Mutating a nanobody against a membrane-bound lysozyme inhibitor

The surface this nanobody covered was a patch of strands and loops on the membrane-bound lysozyme inhibitor of c-type lysozyme. Leucine, valine, proline and tyrosine side chains made much of it hydrophobic, while its loops also carried polar and charged groups.

Target sequence: MSFRLLSRLSTAVSLLLLPAIAEAKLARCFTTSDGYYDCDFRATDKDGSFEISAKRKPRYILVMEEPGLASAFVNLGTDRNVSLPGKFKRNKQDLACWFNDESRTRICAW

Starting nanobody sequence: QVQLQESGGGLVQAGGSLRLSCAASGNIGSNYALGWYRQAPGKEREFVAGIYRGSTDYADSVKGRFTISRDNAKNTVYLQMNSLKPEDTAVYYCAAFDILTLKRYWGQGTQVTVSS

Structure prediction before any mutation:
Amino acid sequence: MSFRLLSRLSTAVSLLLLPAIAEAKLARCFTTSDGYYDCDFRATDKDGSFEISAKRKPRYILVMEEPGLASAFVNLGTDRNVSLPGKFKRNKQDLACWFNDESRTRICAW
Amino acid sequence: QVQLQESGGGLVQAGGSLRLSCAASGNIGSNYALGWYRQAPGKEREFVAGIYRGSTDYADSVKGRFTISRDNAKNTVYLQMNSLKPEDTAVYYCAAFDILTLKRYWGQGTQVTVSS
């Protein structure tokens, strides 16, 4: 949900500066074990890191180490994230998909 | 492929104890995160307790009352439930998550009913 608050009258040169609120957005996800499913996507930084989540699915967190290369974590409902081994590389033919050559697993969010 | 079978559920009075067991068929090595989840009628399944390479985690609602443990020789995970409350009434499910393949396996569930 985004809004522009017009609370200040037009007397001042100041614009209302609202903090950016990161919102989860609806997406279509794929993981190797769960196939395709509807999910929530949330950007977690300005470098392309993100989370995906859905009811009854693990929450996955991808943290960019550099463009096109991410470390990944899974949250299984605890206060702790579990590191996934290996690295996820962005697929050049479908930029929404990330592939881990070590585990042969894929995570996508469109 | 992993199959999971829960046992140890039943009816118990509030304040009592139960121990749930989850026997795994197939090889569950150190790359599996194991856990217990529960689902009360009309509610979503929720996390209860987990164990991964010796580290344990608990939902706030059960912390201090429930203990998860694993016996690698028996390929079995346990949930010791003490000081049970009516709010603990649910179907309890065992789960195993393979960190390498991202596959999760579920048991069929065992009913726990706590009477007041």

All the structures and outcomes described here were predicted by computation, not measured. Numbering runs sequentially along each chain and follows no antibody scheme. Each variant was compared with the baseline, meaning the best design up to that point.

In the starting model, the nanobody's third binding loop, CDR3, laid F97, I99, L100 and L102 across the hydrophobic patch, with R104 alongside. In CDR2, Y52 touched target V82 and D57 paired with target R80. The framework joined in too: Y37 hydrogen-bonded to the backbone of target L76, E44 formed a salt bridge with target K55, and F47 rested on target G77 and T78.

The first variant combined I to W at position 99 with L to W at position 100, both in CDR3, and its predicted binding was far weaker than the baseline's. I99 had rested against target V82 and L84, and L100 against target P85. With the tryptophans, the nanobody could not be placed reliably. Their rings may have been too bulky, though neither could be blamed individually. The starting design stayed.

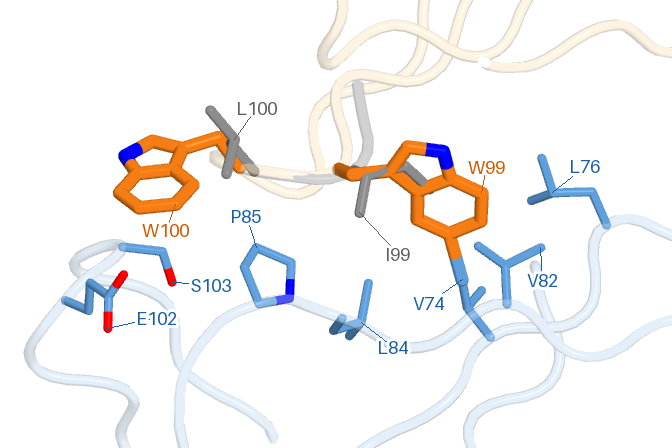
The tryptophan mutations at positions 99 and 100 near target V82, L84 and P85, with old side chains in gray, new ones in orange and target residues in blue. The close-ups each come from a single predicted structure, whose polar contacts are dashed; a bond that most other predictions lack is treated as absent in the text.

Changing D to E at position 57, in CDR2, was predicted to benefit binding. Aspartate had touched target T78 and formed a salt bridge with target R80. Glutamate, one carbon longer, kept those contacts and added hydrogen bonds to target T78 and the backbone of target D79 and R80. This closer engagement of the loop probably outweighed the loosening of binder I99 from target V82 and L84. E57 entered the baseline.

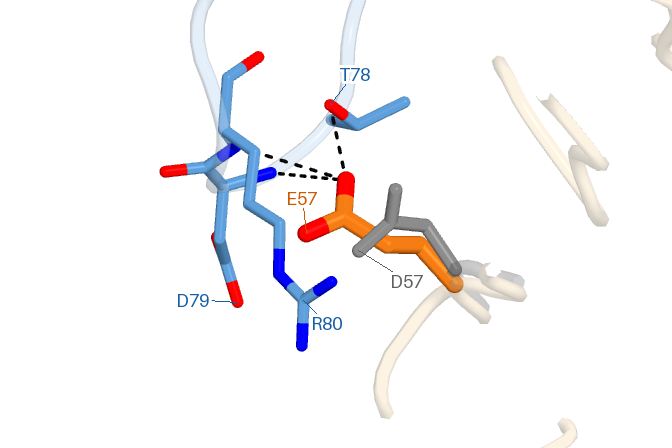
D to E at position 57, beside target T78, D79 and R80.

Relative to that baseline, I to V at position 99 with L to V at position 102 weakened the modelled association. V99 regained contact with target V82. However, L102 had nestled among target Y60, L84, T105 and I107, with a backbone hydrogen bond to target S33, and valine lost both I107 and that bond. Binder R104 picked up a bond to target S33, while L100 slipped off target P85. Shortening residue 102 seemed the likelier cause, and the pair was dropped.

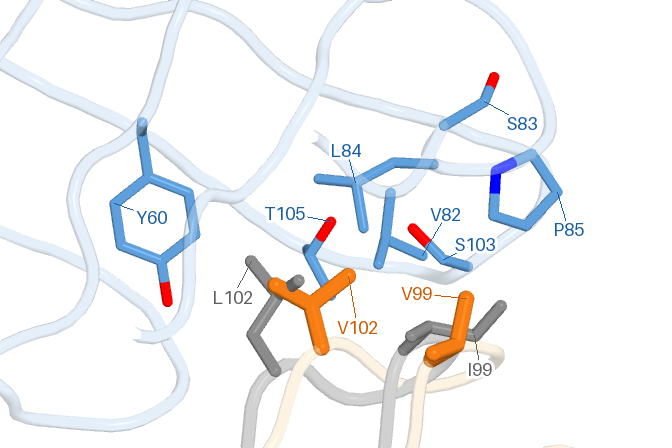
The valine mutations at positions 99 and 102, with target Y60, V82, L84 and T105.

In the variant with I to Q at position 99 and L to N at position 102, the computed interaction was greatly weakened. I99 had only grazed the target, but L102 had been well surrounded. No dependable arrangement emerged for the variant, so its contacts were unknown. Amides are costly to bury without hydrogen-bond partners, which may explain the result on such a hydrophobic surface. Neither mutation was kept.

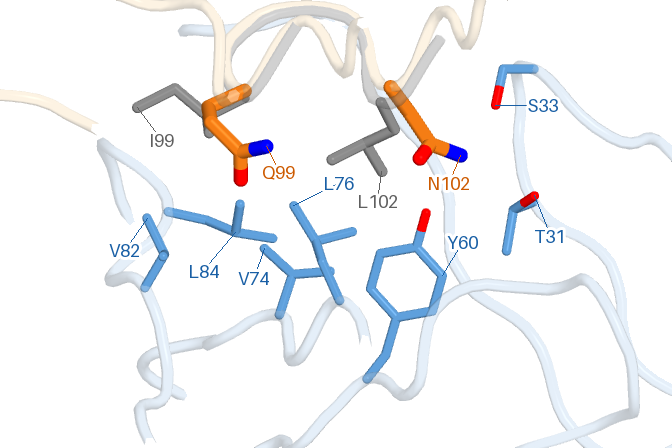
I to Q at position 99 and L to N at position 102, overlaid on the baseline's pose near target S33, Y60, V82 and L84.

With F to L at position 97, in CDR3, predicted affinity went down sharply. The phenylalanine ring had covered target P58, V74 and L76, whereas the leucine variant had no convincing placement. Leucine is also hydrophobic, so the ring's size or flat shape probably mattered. F97 stayed.

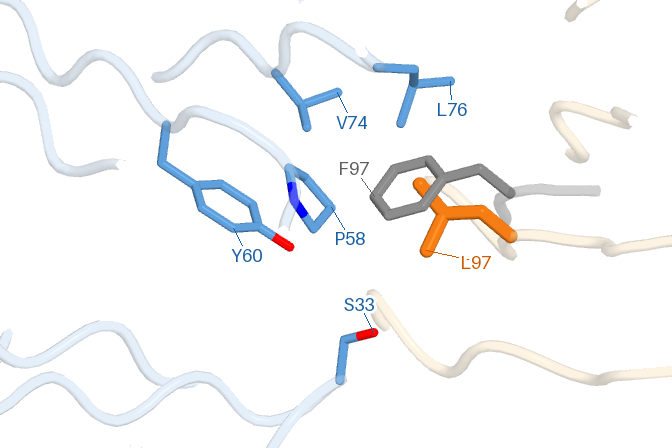
F to L at position 97, facing target P58, Y60, V74 and L76.

With R to L at position 104, near the end of CDR3, the nanobody was expected to bind more tightly. Both side chains leaned on target P58, but leucine could do so without bringing a charge against the nonpolar ring, a plausible advantage. In the framework, Y37 gained packing against target L76 and E44 lost packing against target K55. L104 was carried forward.

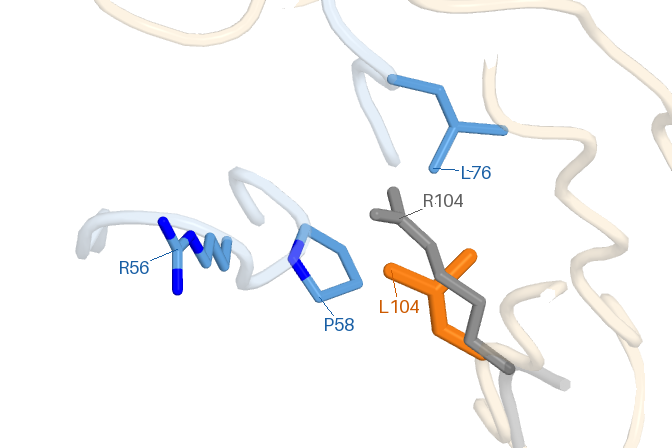
R to L at position 104, near target R56, P58 and L76.

The next variant carried F to V at position 97, and its computed binding was much weaker than the baseline's. As with leucine, the model found no trustworthy complex. A small, branched side chain presumably could not span target P58, V74 and L76 as the ring had. The baseline was unchanged.

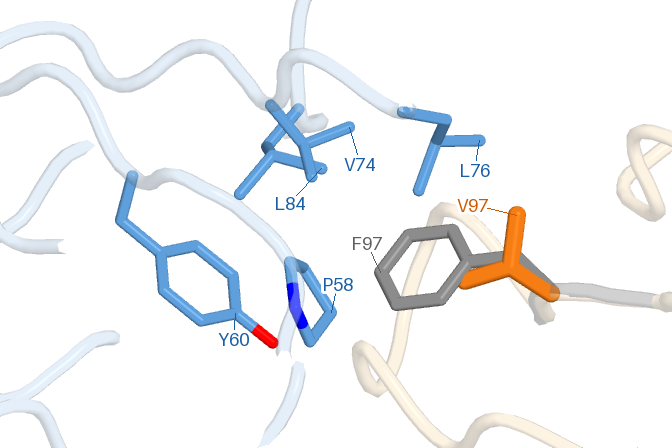
F to V at position 97, overlaid on the baseline's pose with target P58, V74 and L76.

Together, Y to F at position 52 and L to F at position 100 were predicted to help binding. In CDR2, residue 52 still touched target V82 without its hydroxyl. In CDR3, L100 had been only skimming the surface, and the larger F100 settled against target P85 and S103. Elsewhere, binder I99 regained target L84, framework Q39 hydrogen-bonded to target R56, and binder D60 no longer sat near the like charge of target D79. The new ring's packing was a reasonable explanation, but neither mutation was tested alone. Both joined the baseline.

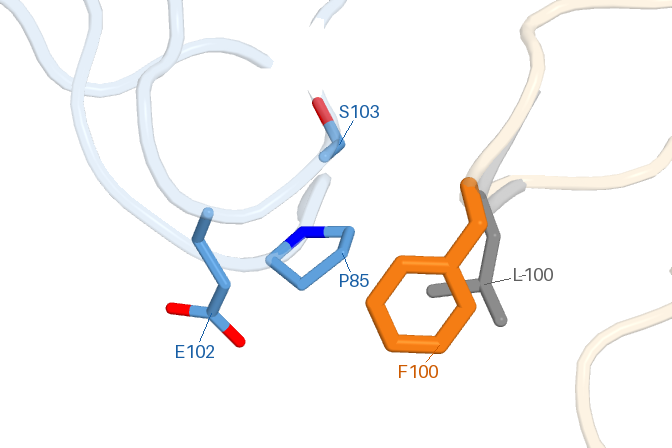
L to F at position 100, beside target P85, E102 and S103.

Compared with this baseline, E to N at position 57 left the predicted association about the same. Asparagine gave up the salt bridge to target R80 and the contacts with target T78, but still touched R80 and hydrogen-bonded to target D79. It also removed a negative charge from beside that aspartate, which may have offset the losses. Neither length nor charge therefore seemed essential here. E57 was retained.

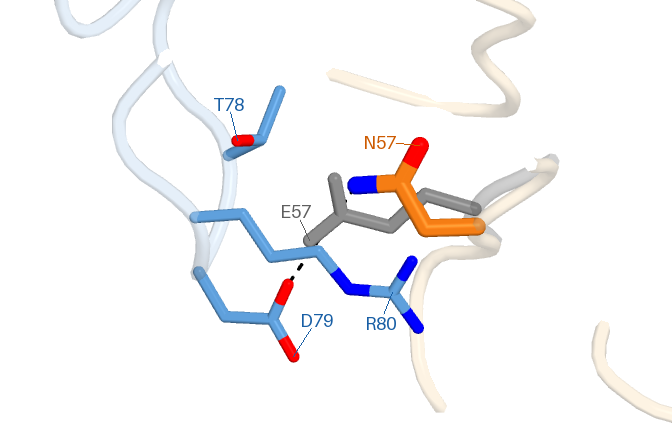
E to N at position 57, with target T78, D79 and R80.

In the variant pairing E to D at position 57 with L to Q at position 102, the modelled interaction was severely weakened. D57 kept the salt bridge but lost glutamate's hydrogen bonds to the target loop. Q102 gained a hydrogen bond to target T105 but lost target I107, while binder F97 and I99 came away from target Y60 and L84, respectively. Aspartate had already fared worse than glutamate, and burying an amide probably added to the cost. Both were discarded.

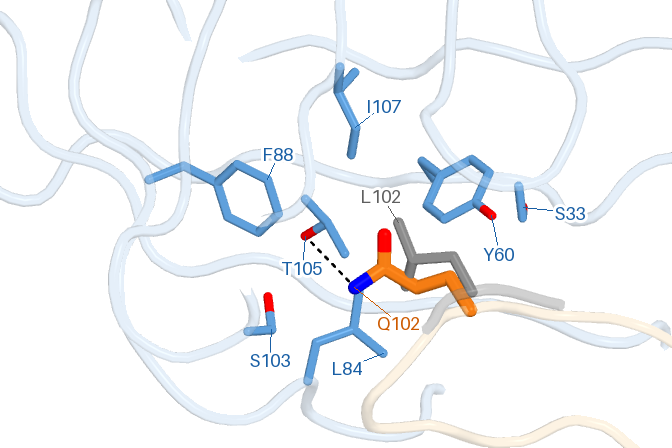
L to Q at position 102, among target S33, Y60, L84, T105 and I107.

After S to D at position 55, in CDR2, predicted affinity held steady. Serine had hydrogen-bonded to target R80. Aspartate, despite its complementary charge, made no lasting contact with the target, which suggested that the serine's bond contributed little. The baseline kept S55.

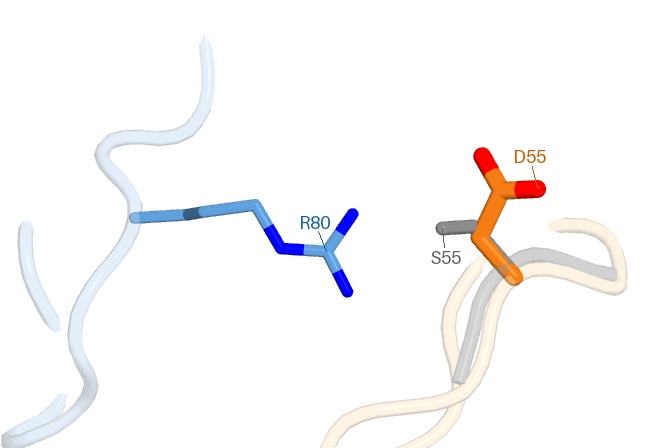
S to D at position 55, near target R80.

With I to V at position 99 and T to S at position 101, the nanobody was expected to bind much as before. Valine reached target L84 and P85 just as isoleucine had, and residue 101 only brushed target S33 and T105 in either form. These CDR3 positions apparently tolerated trimming, which supported the suspicion that V102 had caused the earlier valine pair's decline. Neither mutation was adopted.

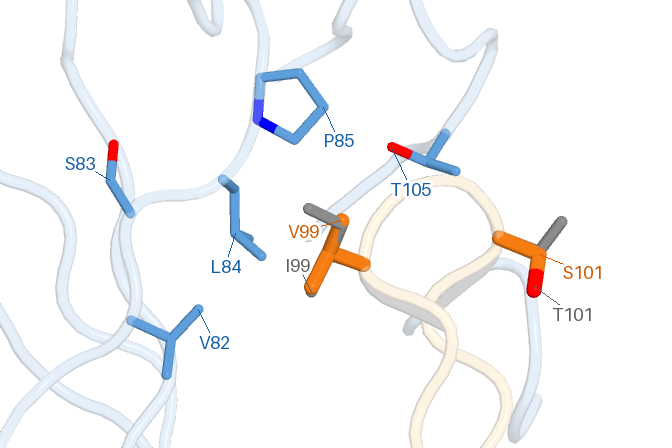
I to V at position 99 and T to S at position 101, near target L84, P85 and T105.

Another variant combined A to I at position 33 with K to G at position 103, and its predicted binding was stronger than the baseline's. In CDR1, alanine had scarcely reached target L76, whereas isoleucine lay against both L76 and V82. In CDR3, glycine gave up most of lysine's contact with target S33. Binder F47 also lost target G77, and E57 its bond to the backbone of target R80. Filling the hydrophobic gap may have outweighed these losses, though glycine's flexibility could also have helped. Both mutations were carried forward.

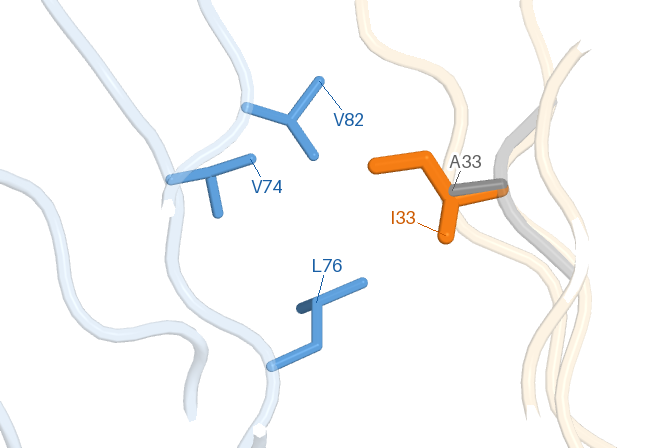
A to I at position 33, facing target V74, L76 and V82.

Applied to this design, L to F at position 104 was predicted to be neutral for binding. The ring kept leucine's contact with target P58 and extended to target L76, and binder F47 regained target G77. The added contacts did not explain the flat result, and L104 stayed.

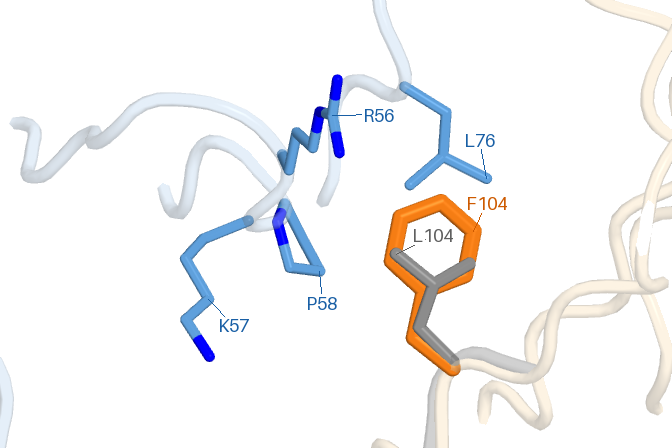
L to F at position 104, with target R56, P58 and L76.

Relative to the baseline, I to F at position 33 did not appreciably alter the computed association. Phenylalanine still touched target L76 but exchanged target V82 for T78, apparently an even trade. The bond from binder Q39 to target R56, absent in the baseline, reappeared, but it had come and gone across variants without tracking their outcomes. I33 was kept.

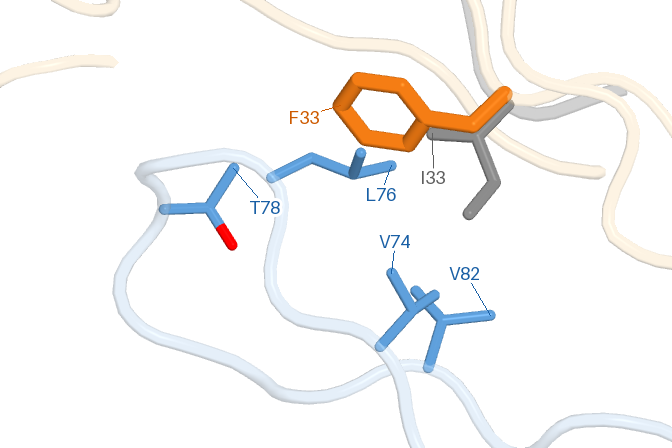
I to F at position 33, near target L76, T78 and V82.

In the variant with F to P at position 100 and L to E at position 102, the predicted interaction was much weaker. Proline lost target P85 and hardly reached target S103. Like glutamine before it, E102 hydrogen-bonded to target T105 but lost I107, and binder F97 and I99 again parted from target Y60 and L84. A buried charge, a missing ring and a constrained backbone could each have contributed. The pair was rejected.

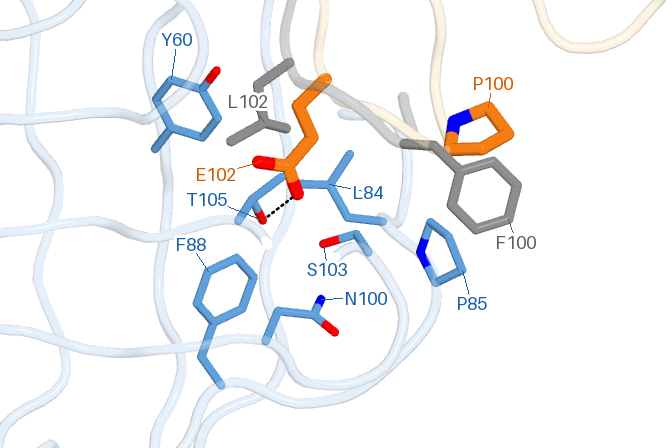
F to P at position 100 and L to E at position 102, among target Y60, L84, P85, S103 and T105.

The best design overall carried A to I at position 33, Y to F at 52, D to E at 57, L to F at 100, K to G at 103 and R to L at 104. Its interface was modelled with confidence, and its predicted binding was far better than the starting nanobody's.

Final sequence: QVQLQESGGGLVQAGGSLRLSCAASGNIGSNYILGWYRQAPGKEREFVAGIFRGSTEYADSVKGRFTISRDNAKNTVYLQMNSLKPEDTAVYYCAAFDIFTLGLYWGQGTQVTVSS

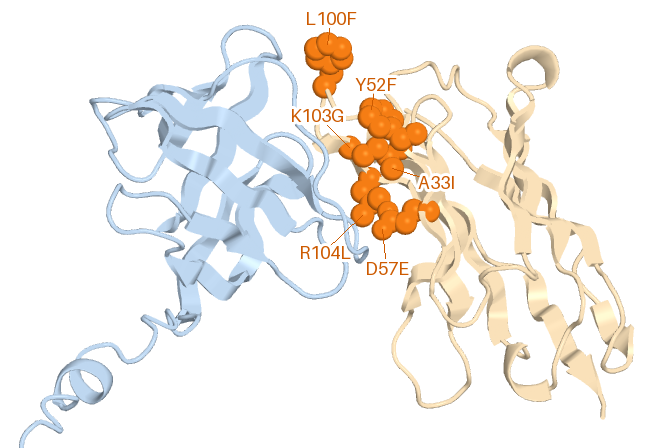
The whole final complex, with the target in pale blue, the nanobody in pale orange and side chains that differ from the start as orange spheres.

Above all, the predictions favored a well-fitted hydrophobic CDR3, with phenylalanine at position 97 over target P58, Y60, V74 and L76, and leucine at 102 reaching target I107. Around these, they favored isoleucine or valine at 99, leucine or phenylalanine at 104, and isoleucine or phenylalanine at 33. F100 also belonged to the favored design, although its gain was shared with F52, as that of I33 was with G103. At the target's polar loop from T78 to R80, glutamate or asparagine suited binder position 57, perhaps because each hydrogen-bonded to target D79. The models argued against aspartate at 57, smaller side chains at 97 and paired tryptophans at 99 and 100, and they disfavored every combination that put a shorter, polar or charged residue at 102.